# Nanobody mutations against an Erwinia ClpX zinc finger protein

Target, a ClpX C4-type zinc finger family protein from Erwinia: MINSETKQWHCDFCKVSNREVARMIVARDGAAICNNCVAICMNTLIEEIQGEANLNCFSADSKQVKS

Starting nanobody, numbered sequentially rather than by an antibody scheme: QVQLVESGGGLVQPGGSLRLSCAASGSISGVSDTGWYRQAPGKQRELVAHIDFRGDTYYADSVKGRFTISRDNAKNTVYLQMNSLKPEDTAVYYCNEDRGEPVGDLGVVRDGNESWGQGTQVTVSS

A model of the two together, with the target as the first chain:
Amino acid sequence: MINSETKQWHCDFCKVSNREVARMIVARDGAAICNNCVAICMNTLIEEIQGEANLNCFSADSKQVKS
Amino acid sequence: QVQLVESGGGLVQPGGSLRLSCAASGSISGVSDTGWYRQAPGKQRELVAHIDFRGDTYYADSVKGRFTISRDNAKNTVYLQMNSLKPEDTAVYYCNEDRGEPVGDLGVVRDGNESWGQGTQVTVSS
Repeated sequence: MINSETKQWHCDFCKVSNREVARMIVARDGAAICNNCVAICMNTLIEEIQGEANLNCFSADSKQVKS
Repeated sequence: QVQLVESGGGLVQPGGSLRLSCAASGSISGVSDTGWYRQAPGKQRELVAHIDFRGDTYYADSVKGRFTISRDNAKNTVYLQMNSLKPEDTAVYYCNEDRGEPVGDLGVVRDGNESWGQGTQVTVSS
């Protein structure tokens, strides 16, 4: 989103300005996410998907707990 | 790339009016955030007025009530209507834009990829 004090694009996840990151992805409605947070989001979903896969395998054999 | 061209500056008497235009050209798409700045001789550049992609506006206290920023998306142009001009308003006026360059349905704003106009002189004197 555009920040009212800085008048710059700020990441809606980590709040850093477009001037402090290499890339800011912006949507037509004004939502914004920086390249660092995109990487974090991708890794978060990978971990969540892997946890679901382990639970499906676990339902056949044994329990594993993932955070 | 986006190029910005300011126009509408000139010499005007105190109490007069001018309308500045900031016309964007080139790869025009996505959303934009546009500010008008001014720099008087021997002073630092200051933000005068700003309009974000939602149409929300900001004005410096020194111009509030006298200046109005607006946008015409069909013309890719941002205007600064300056009324009740004072000698203190004498400066070179610059427009600045942060625009997301289109990539598919989204835009990408890169570090150091803001656009500035060349500036237009506004002189308020009798």

All structures and effects here come from computational prediction, not from an assay.

## L106Q + E114T

In the binder's CDR3, Leu106 rests against target Ile25 and Ala27, and Glu114 forms a salt bridge with target Arg19. This candidate seems, by prediction, to bind about as strongly as the starting baseline, which stays.

The pose shifts, and Thr114 only grazes Arg19. New backbone hydrogen bonds, from Gln106 to target Arg28 and binder Val108 to target Val26, may offset the contacts lost.

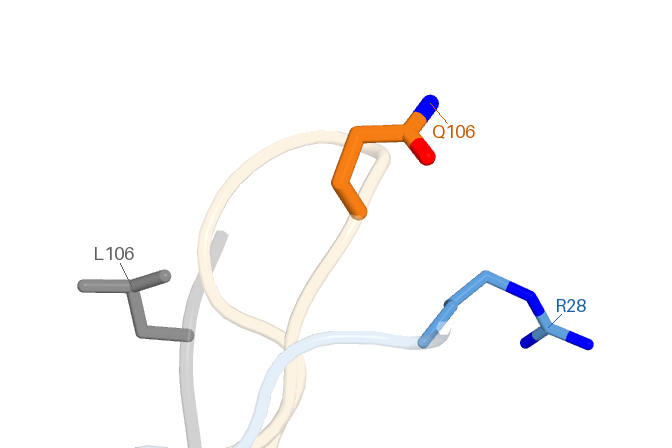
L106Q near target Arg28, with the old binder laid onto the new pose, the old side chain gray, the new one orange and target residues blue. Each close-up shows one of several predicted models, with close polar atoms joined by dashes; only those that persist from model to model count as bonds in the text.

## G107Y

Gly107 in CDR3 makes a backbone hydrogen bond with target Val26. The takeaway is that predicted binding improves greatly, and this candidate becomes the baseline.

Tyr107 keeps that bond and lies against target Arg28. Aromatic rings pair well with arginine, which probably explains much of the gain. Binder His50 and Asn96 also pick up hydrogen bonds to the target's Lys7 backbone and Arg19, respectively.

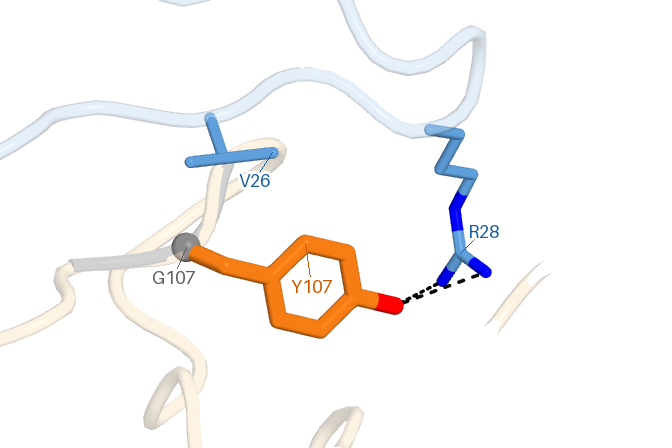
G107Y with target Val26 and Arg28.

## D52L + D98Q

Asp52 in CDR2 brushes target Ile2, while Asp98 in CDR3 forms a salt bridge with target Arg19. The predicted effect is much weaker binding, so the baseline stands.

Leu52 settles against Ile2, but Gln98 trades the salt bridge for a hydrogen bond to target Gln8. The hydrogen bonds from binder His50, Asn96 and Asp111 also disappear. The lost charge pair is a plausible cause, though Leu52 may contribute.

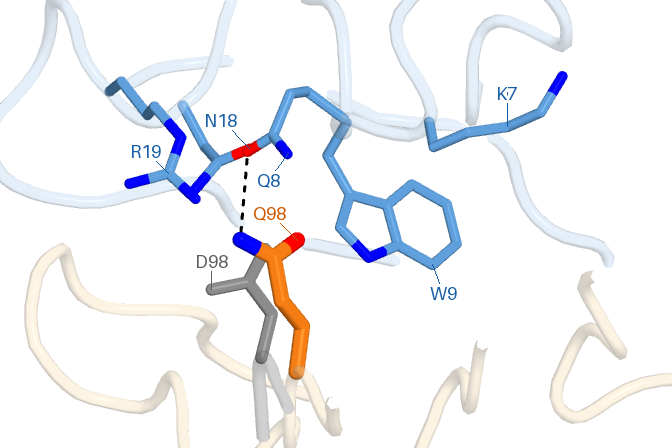
D98Q with target Lys7, Gln8, Trp9, Asn18 and Arg19.

## D98H

Binder Asp98, the partner of target Arg19, now changes alone. The prediction places this candidate below the baseline, and it is dropped.

His98 also turns to target Gln8, and the same surrounding hydrogen bonds vanish. This isolated mutation suggests that a neutral hydrogen bond cannot replace an acid facing Arg19.

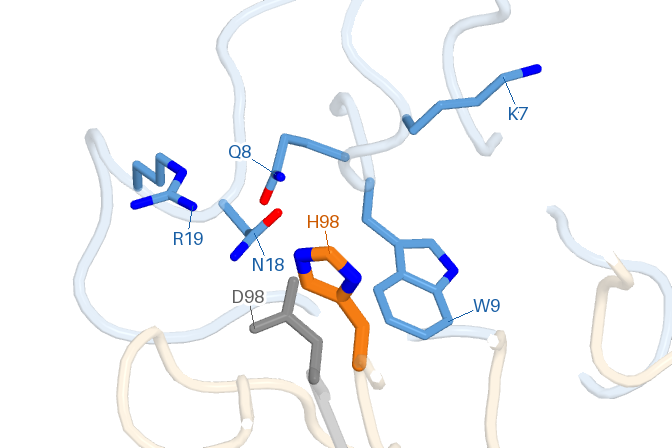
D98H with target Lys7, Gln8, Trp9, Asn18 and Arg19.

## D52S + Y58F + Y107W + V108I

In CDR2, Asp52 skims target Ile2 and Tyr58 leans on target Lys7. In CDR3, Tyr107 engages target Val26 and Arg28, and Val108 meets target Arg23. Compared with the baseline, this candidate shows a large loss of predicted affinity and is discarded.

Trp107 spreads across Val26, Ala27 and Arg28, and Ile108 still meets Arg23. However, Ser52 has no steady partner, Phe58 hardly reaches Lys7, and binder His50 loses its bond to the Lys7 backbone. A looser CDR2 may outweigh the broader CDR3 contact.

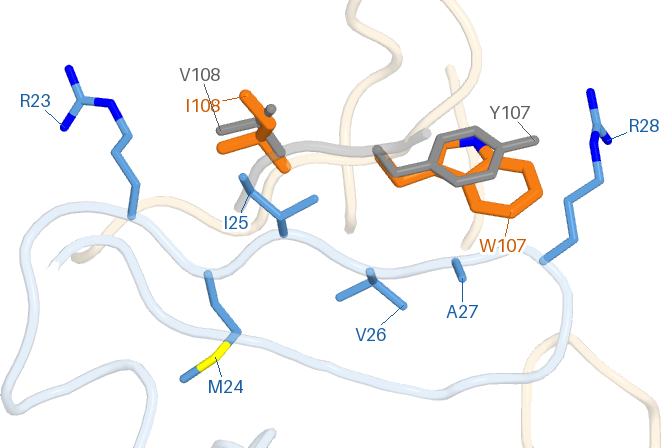
Y107W + V108I with target Arg23 through Arg28.

## Y58R + L106G + Y107F + D111M

Binder Tyr58 touches target Lys7, Leu106 covers target Ile25 and Ala27, Tyr107 holds target Val26 and Arg28, and Asp111 bonds to the backbone of target Ala22. The modelled candidate appears to bind far less strongly than the baseline, which remains.

Arg58 brings positive charge close to Lys7. CDR3 slips along the target: Phe107 takes over Ile25 and Ala27, leaving Arg28, while Gly106 makes little contact and Met111 moves to target Arg23. Both repulsion and slippage could be costly.

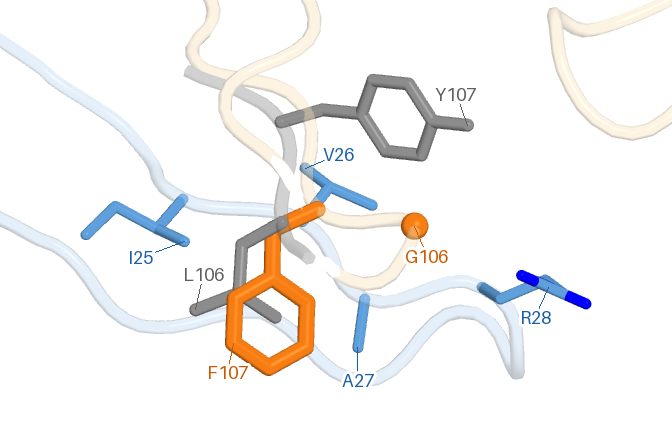
Y107F + L106G with target Ile25, Val26, Ala27 and Arg28.

## D98E + L106F

Binder Asp98 pairs with target Arg19, and Leu106 sits on target Ile25 and Ala27. Here the predicted binding improves, and both mutations enter the baseline.

Glu98 keeps the salt bridge and adds a hydrogen bond to target Asn18, while Phe106 covers the same hydrophobic patch as leucine. The longer acid, the larger nonpolar face or both may help, despite lost hydrogen bonds from binder His50 and Asn96.

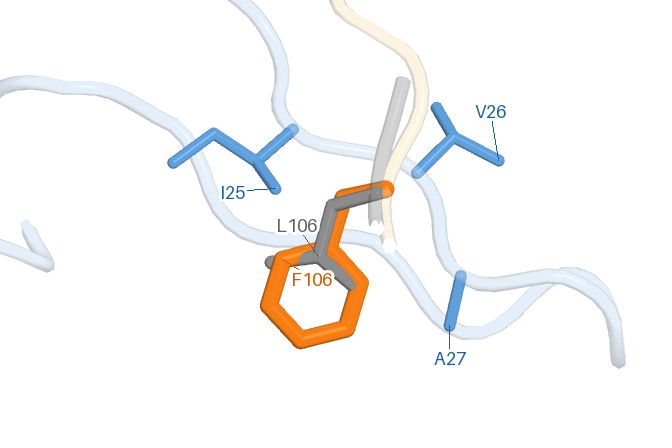
L106F with target Ile25, Val26 and Ala27.

## Y107K + E114G

Binder Tyr107 bonds to the target's Val26 backbone and lies against its Arg28, while Glu114 pairs with target Arg19. The computed effect is weaker binding, so neither mutation is kept.

Lys107 retains only the backbone bond, and Gly114 has no lasting contact. Lysine is probably a poor neighbor for the positive Arg28, although the missing salt bridge may also matter.

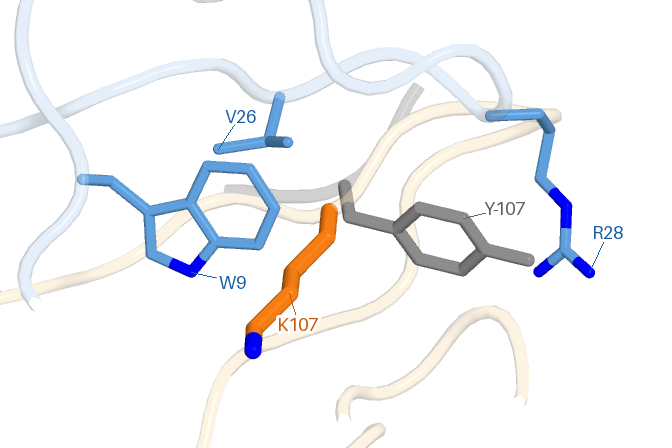
Y107K with target Trp9, Val26 and Arg28.

## D33E + Y58D + G100L + D111P

Asp33 in CDR1 touches and hydrogen-bonds to target Trp9, and binder Tyr58 rests on target Lys7. In CDR3, Gly100 has no steady partner and Asp111 now only grazes target Ala22. The computed result is above the baseline, and all four mutations carry forward.

Glu33 preserves the Trp9 contacts, Asp58 forms a salt bridge with Lys7, Leu100 reaches target Val26, and Pro111 nestles against Ala22. Binder Glu98 loses its bond to target Asn18. Complementary charge and added nonpolar contact plausibly help, but no mutation can be credited individually.

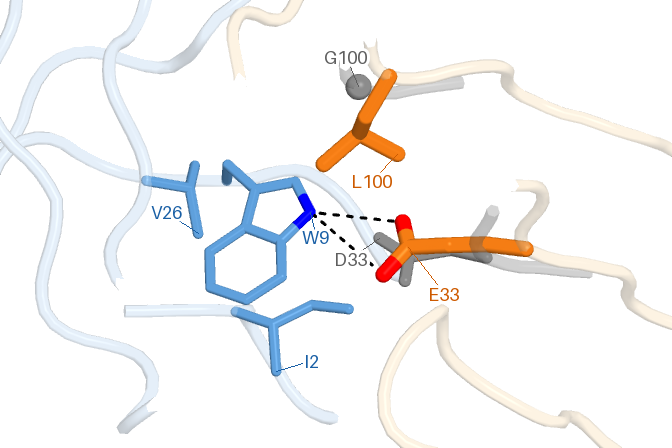
D33E + G100L with target Ile2, Trp9 and Val26.

## Y107L + V108L

Binder Tyr107 now hydrogen-bonds to target Arg28 as well as lying against it and bonding to the target's Val26 backbone. Binder Val108 contacts target Arg23. Relative to the baseline, the candidate shows a steep loss of predicted affinity and is set aside.

Leu107 touches Val26 and Arg28 and keeps the backbone bond, but the hydrogen bond to Arg28 is gone. Since Leu108 still meets Arg23, the missing ring and hydroxyl are the likelier cause.

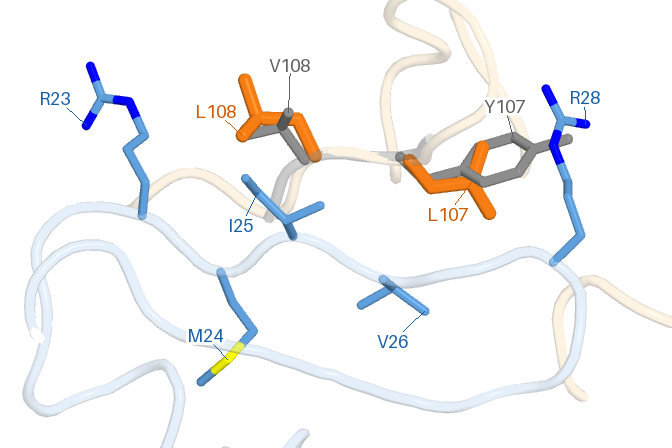
Y107L + V108L with target Arg23, Met24, Ile25, Val26 and Arg28.

## V109Q + E114D

Val109 in CDR3 touches target Asn18 and Met24 and bonds to the Met24 backbone. Binder Glu114 pairs with target Arg19. The candidate seems to bind about as strongly in the prediction, leaving the baseline unchanged.

Gln109 keeps the backbone bond and the Asn18 contact, while Asp114 scarcely reaches Arg19. As with E114T, this suggests that the salt bridge from position 114 is dispensable while binder residue 98 is acidic.

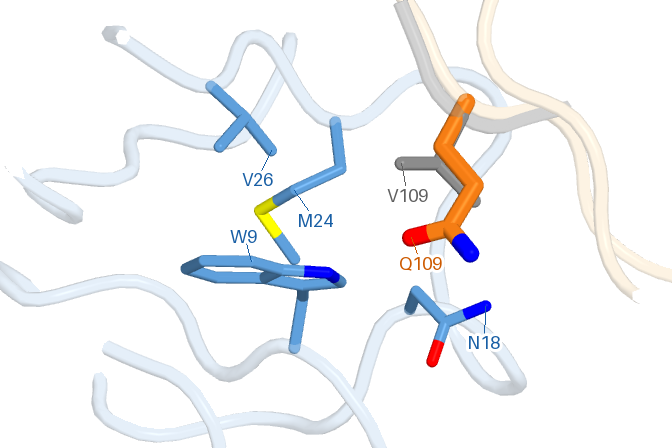
V109Q with target Trp9, Asn18, Met24 and Val26.

## E33I + V109R

Binder Glu33 hydrogen-bonds to target Trp9, and Val109 sits against target Asn18 and Met24. The upshot is that predicted binding deteriorates sharply, and the baseline holds.

No reliable pose emerges, so contacts cannot explain the result. On chemical grounds, isoleucine cannot make the side-chain hydrogen bond, and arginine adds bulk and positive charge near an arginine-rich surface.

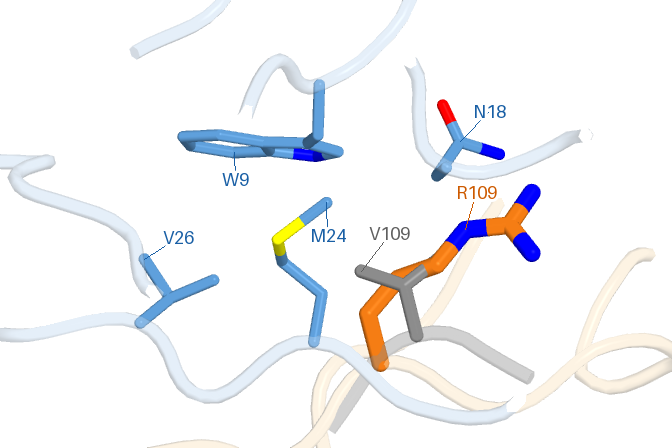
V109R with target Trp9, Asn18, Met24 and Val26.

## E98D + Y107G

Binder Glu98, paired with target Arg19, and Tyr107, engaging target Val26 and Arg28, both revert to their starting residues. The predicted effect is weaker binding, so the reversions are not adopted.

Asp98 keeps the salt bridge and Gly107 the backbone bond, but position 107 no longer reaches Arg28. Binder Leu100 also lets go of Val26. This fits the earlier gain from G107Y, though the shorter acid may share the cost.

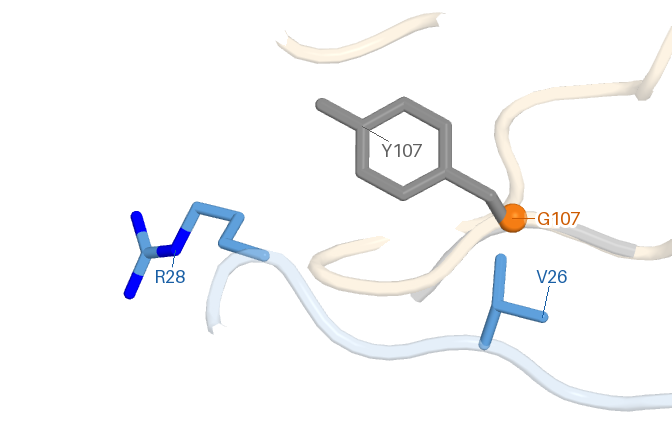
Y107G with target Val26 and Arg28.

## E98Y + L100W

Binder Glu98 forms its salt bridge with target Arg19, and Leu100 contacts target Val26. The prediction puts this candidate far below the baseline, which is retained.

Tyr98 offers Arg19 only an uncharged hydrogen bond. Trp100 meets target Trp9 instead of Val26, and binder Phe53 also loses Val26. The missing acid probably hurts again, and the large rings may disturb the fit.

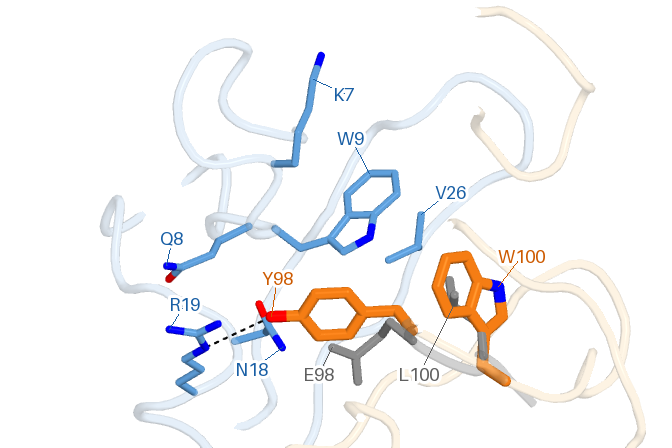
E98Y + L100W with target Lys7, Gln8, Trp9, Asn18, Arg19 and Val26.

## H50A + R54N

In CDR2, His50 lies against target Lys7 and Arg54 hydrogen-bonds to the backbone of target Asp29. Against the baseline, the candidate shows a large drop in computed affinity and is not kept.

Ala50 makes only faint contact with Lys7, and Asn54 bonds to the target's Arg28 backbone instead. Binder Glu33 loses its hydrogen bond to target Trp9, suggesting that the shorter side chains unsettle a neighboring contact too.

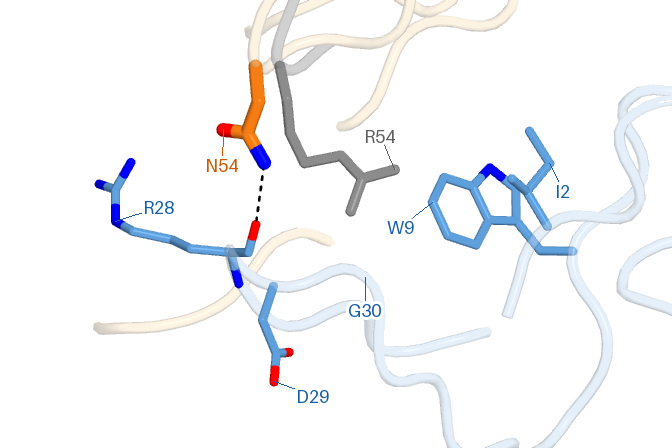
R54N with target Ile2, Trp9, Arg28, Asp29 and Gly30.

## E33R + R54S + Y107M + E114D

Binder Glu33 bonds to target Trp9, Arg54 to target Asp29, Tyr107 to target Val26 and Arg28, and Glu114 to target Arg19. The candidate is predicted to bind far less strongly than the baseline and is dropped.

Its pose is too uncertain to interpret. Reversing the charge at position 33 and removing the tyrosine are both plausible liabilities, whereas E114D was tolerated in an earlier pair.

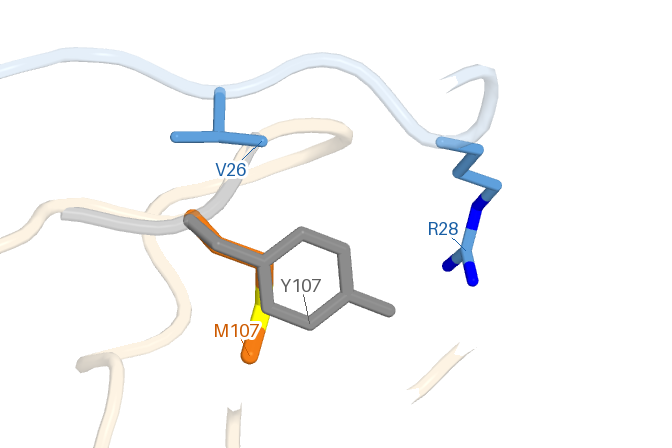
Y107M with target Val26 and Arg28.

## R54V + V109A

Binder Arg54 bonds to the target's Asp29 backbone, and Val109 touches target Asn18 and Met24. The takeaway is that predicted binding deteriorates, so the baseline stays.

Val54 contacts target Arg28 but gives up the Asp29 bond, and Ala109 keeps only its backbone bond to Met24. The hydrogen bond from binder Glu33 to target Trp9 disappears, as it did with H50A + R54N, hinting that Arg54 helps support it.

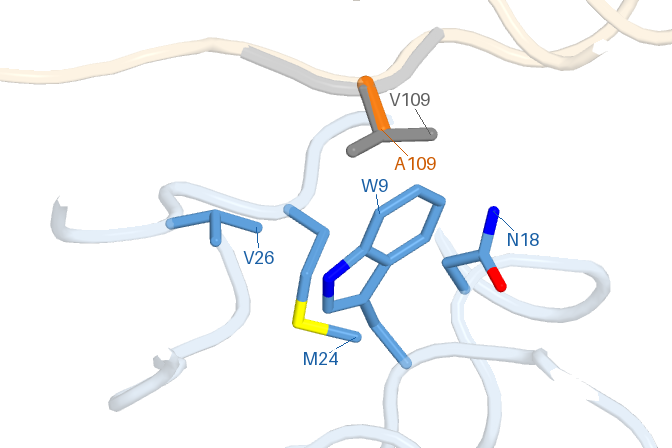
V109A with target Trp9, Asn18, Met24 and Val26.

## What the predictions favor

The best design carries D33E + Y58D + D98E + G100L + L106F + G107Y + D111P. It has a confidently modelled interface and is predicted to bind far more strongly than the start.

Final sequence: QVQLVESGGGLVQPGGSLRLSCAASGSISGVSETGWYRQAPGKQRELVAHIDFRGDTDYADSVKGRFTISRDNAKNTVYLQMNSLKPEDTAVYYCNEERLEPVGDFYVVRPGNESWGQGTQVTVSS

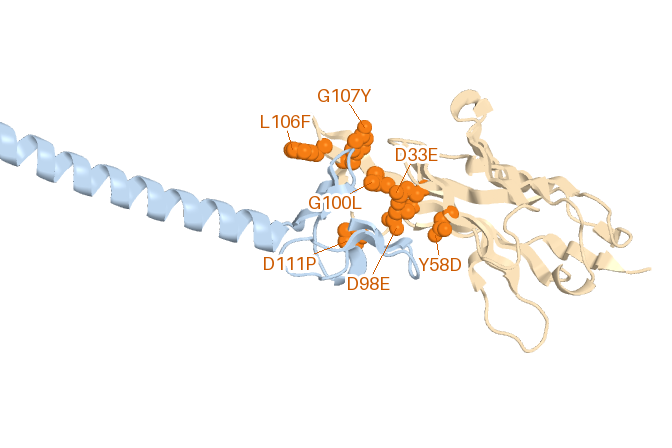
The final complex, with the target pale blue, the binder pale orange and side chains that differ from the start as orange spheres.

The predictions favor a CDR3 running along the target's Met24 to Ala27 strand, with backbone hydrogen bonds from binder positions 107 and 109. The clearest side-chain preferences, each supported by an isolated mutation, are tyrosine at 107 against target Arg28 and an acid at 98 facing target Arg19.

Evidence from combined mutations favors nonpolar binder residues: Leu100 on target Val26, Phe106 on Ile25 and Ala27, and Pro111 on Ala22. It also supports binder Glu33 at target Trp9, Asp58 and His50 at target Lys7, and Arg54 at the target's Asp29 backbone. Binder Phe53, never varied, covers target Trp9, Val26 and Arg28. Position 114 appears more forgiving, and 109 accepts glutamine.

The predictions discourage removing the acid at 98, replacing Tyr107 or shortening His50 and Arg54. Every candidate that introduces lysine or arginine also fares worse, always alongside other mutations, which suggests avoiding extra positive charge against this basic surface.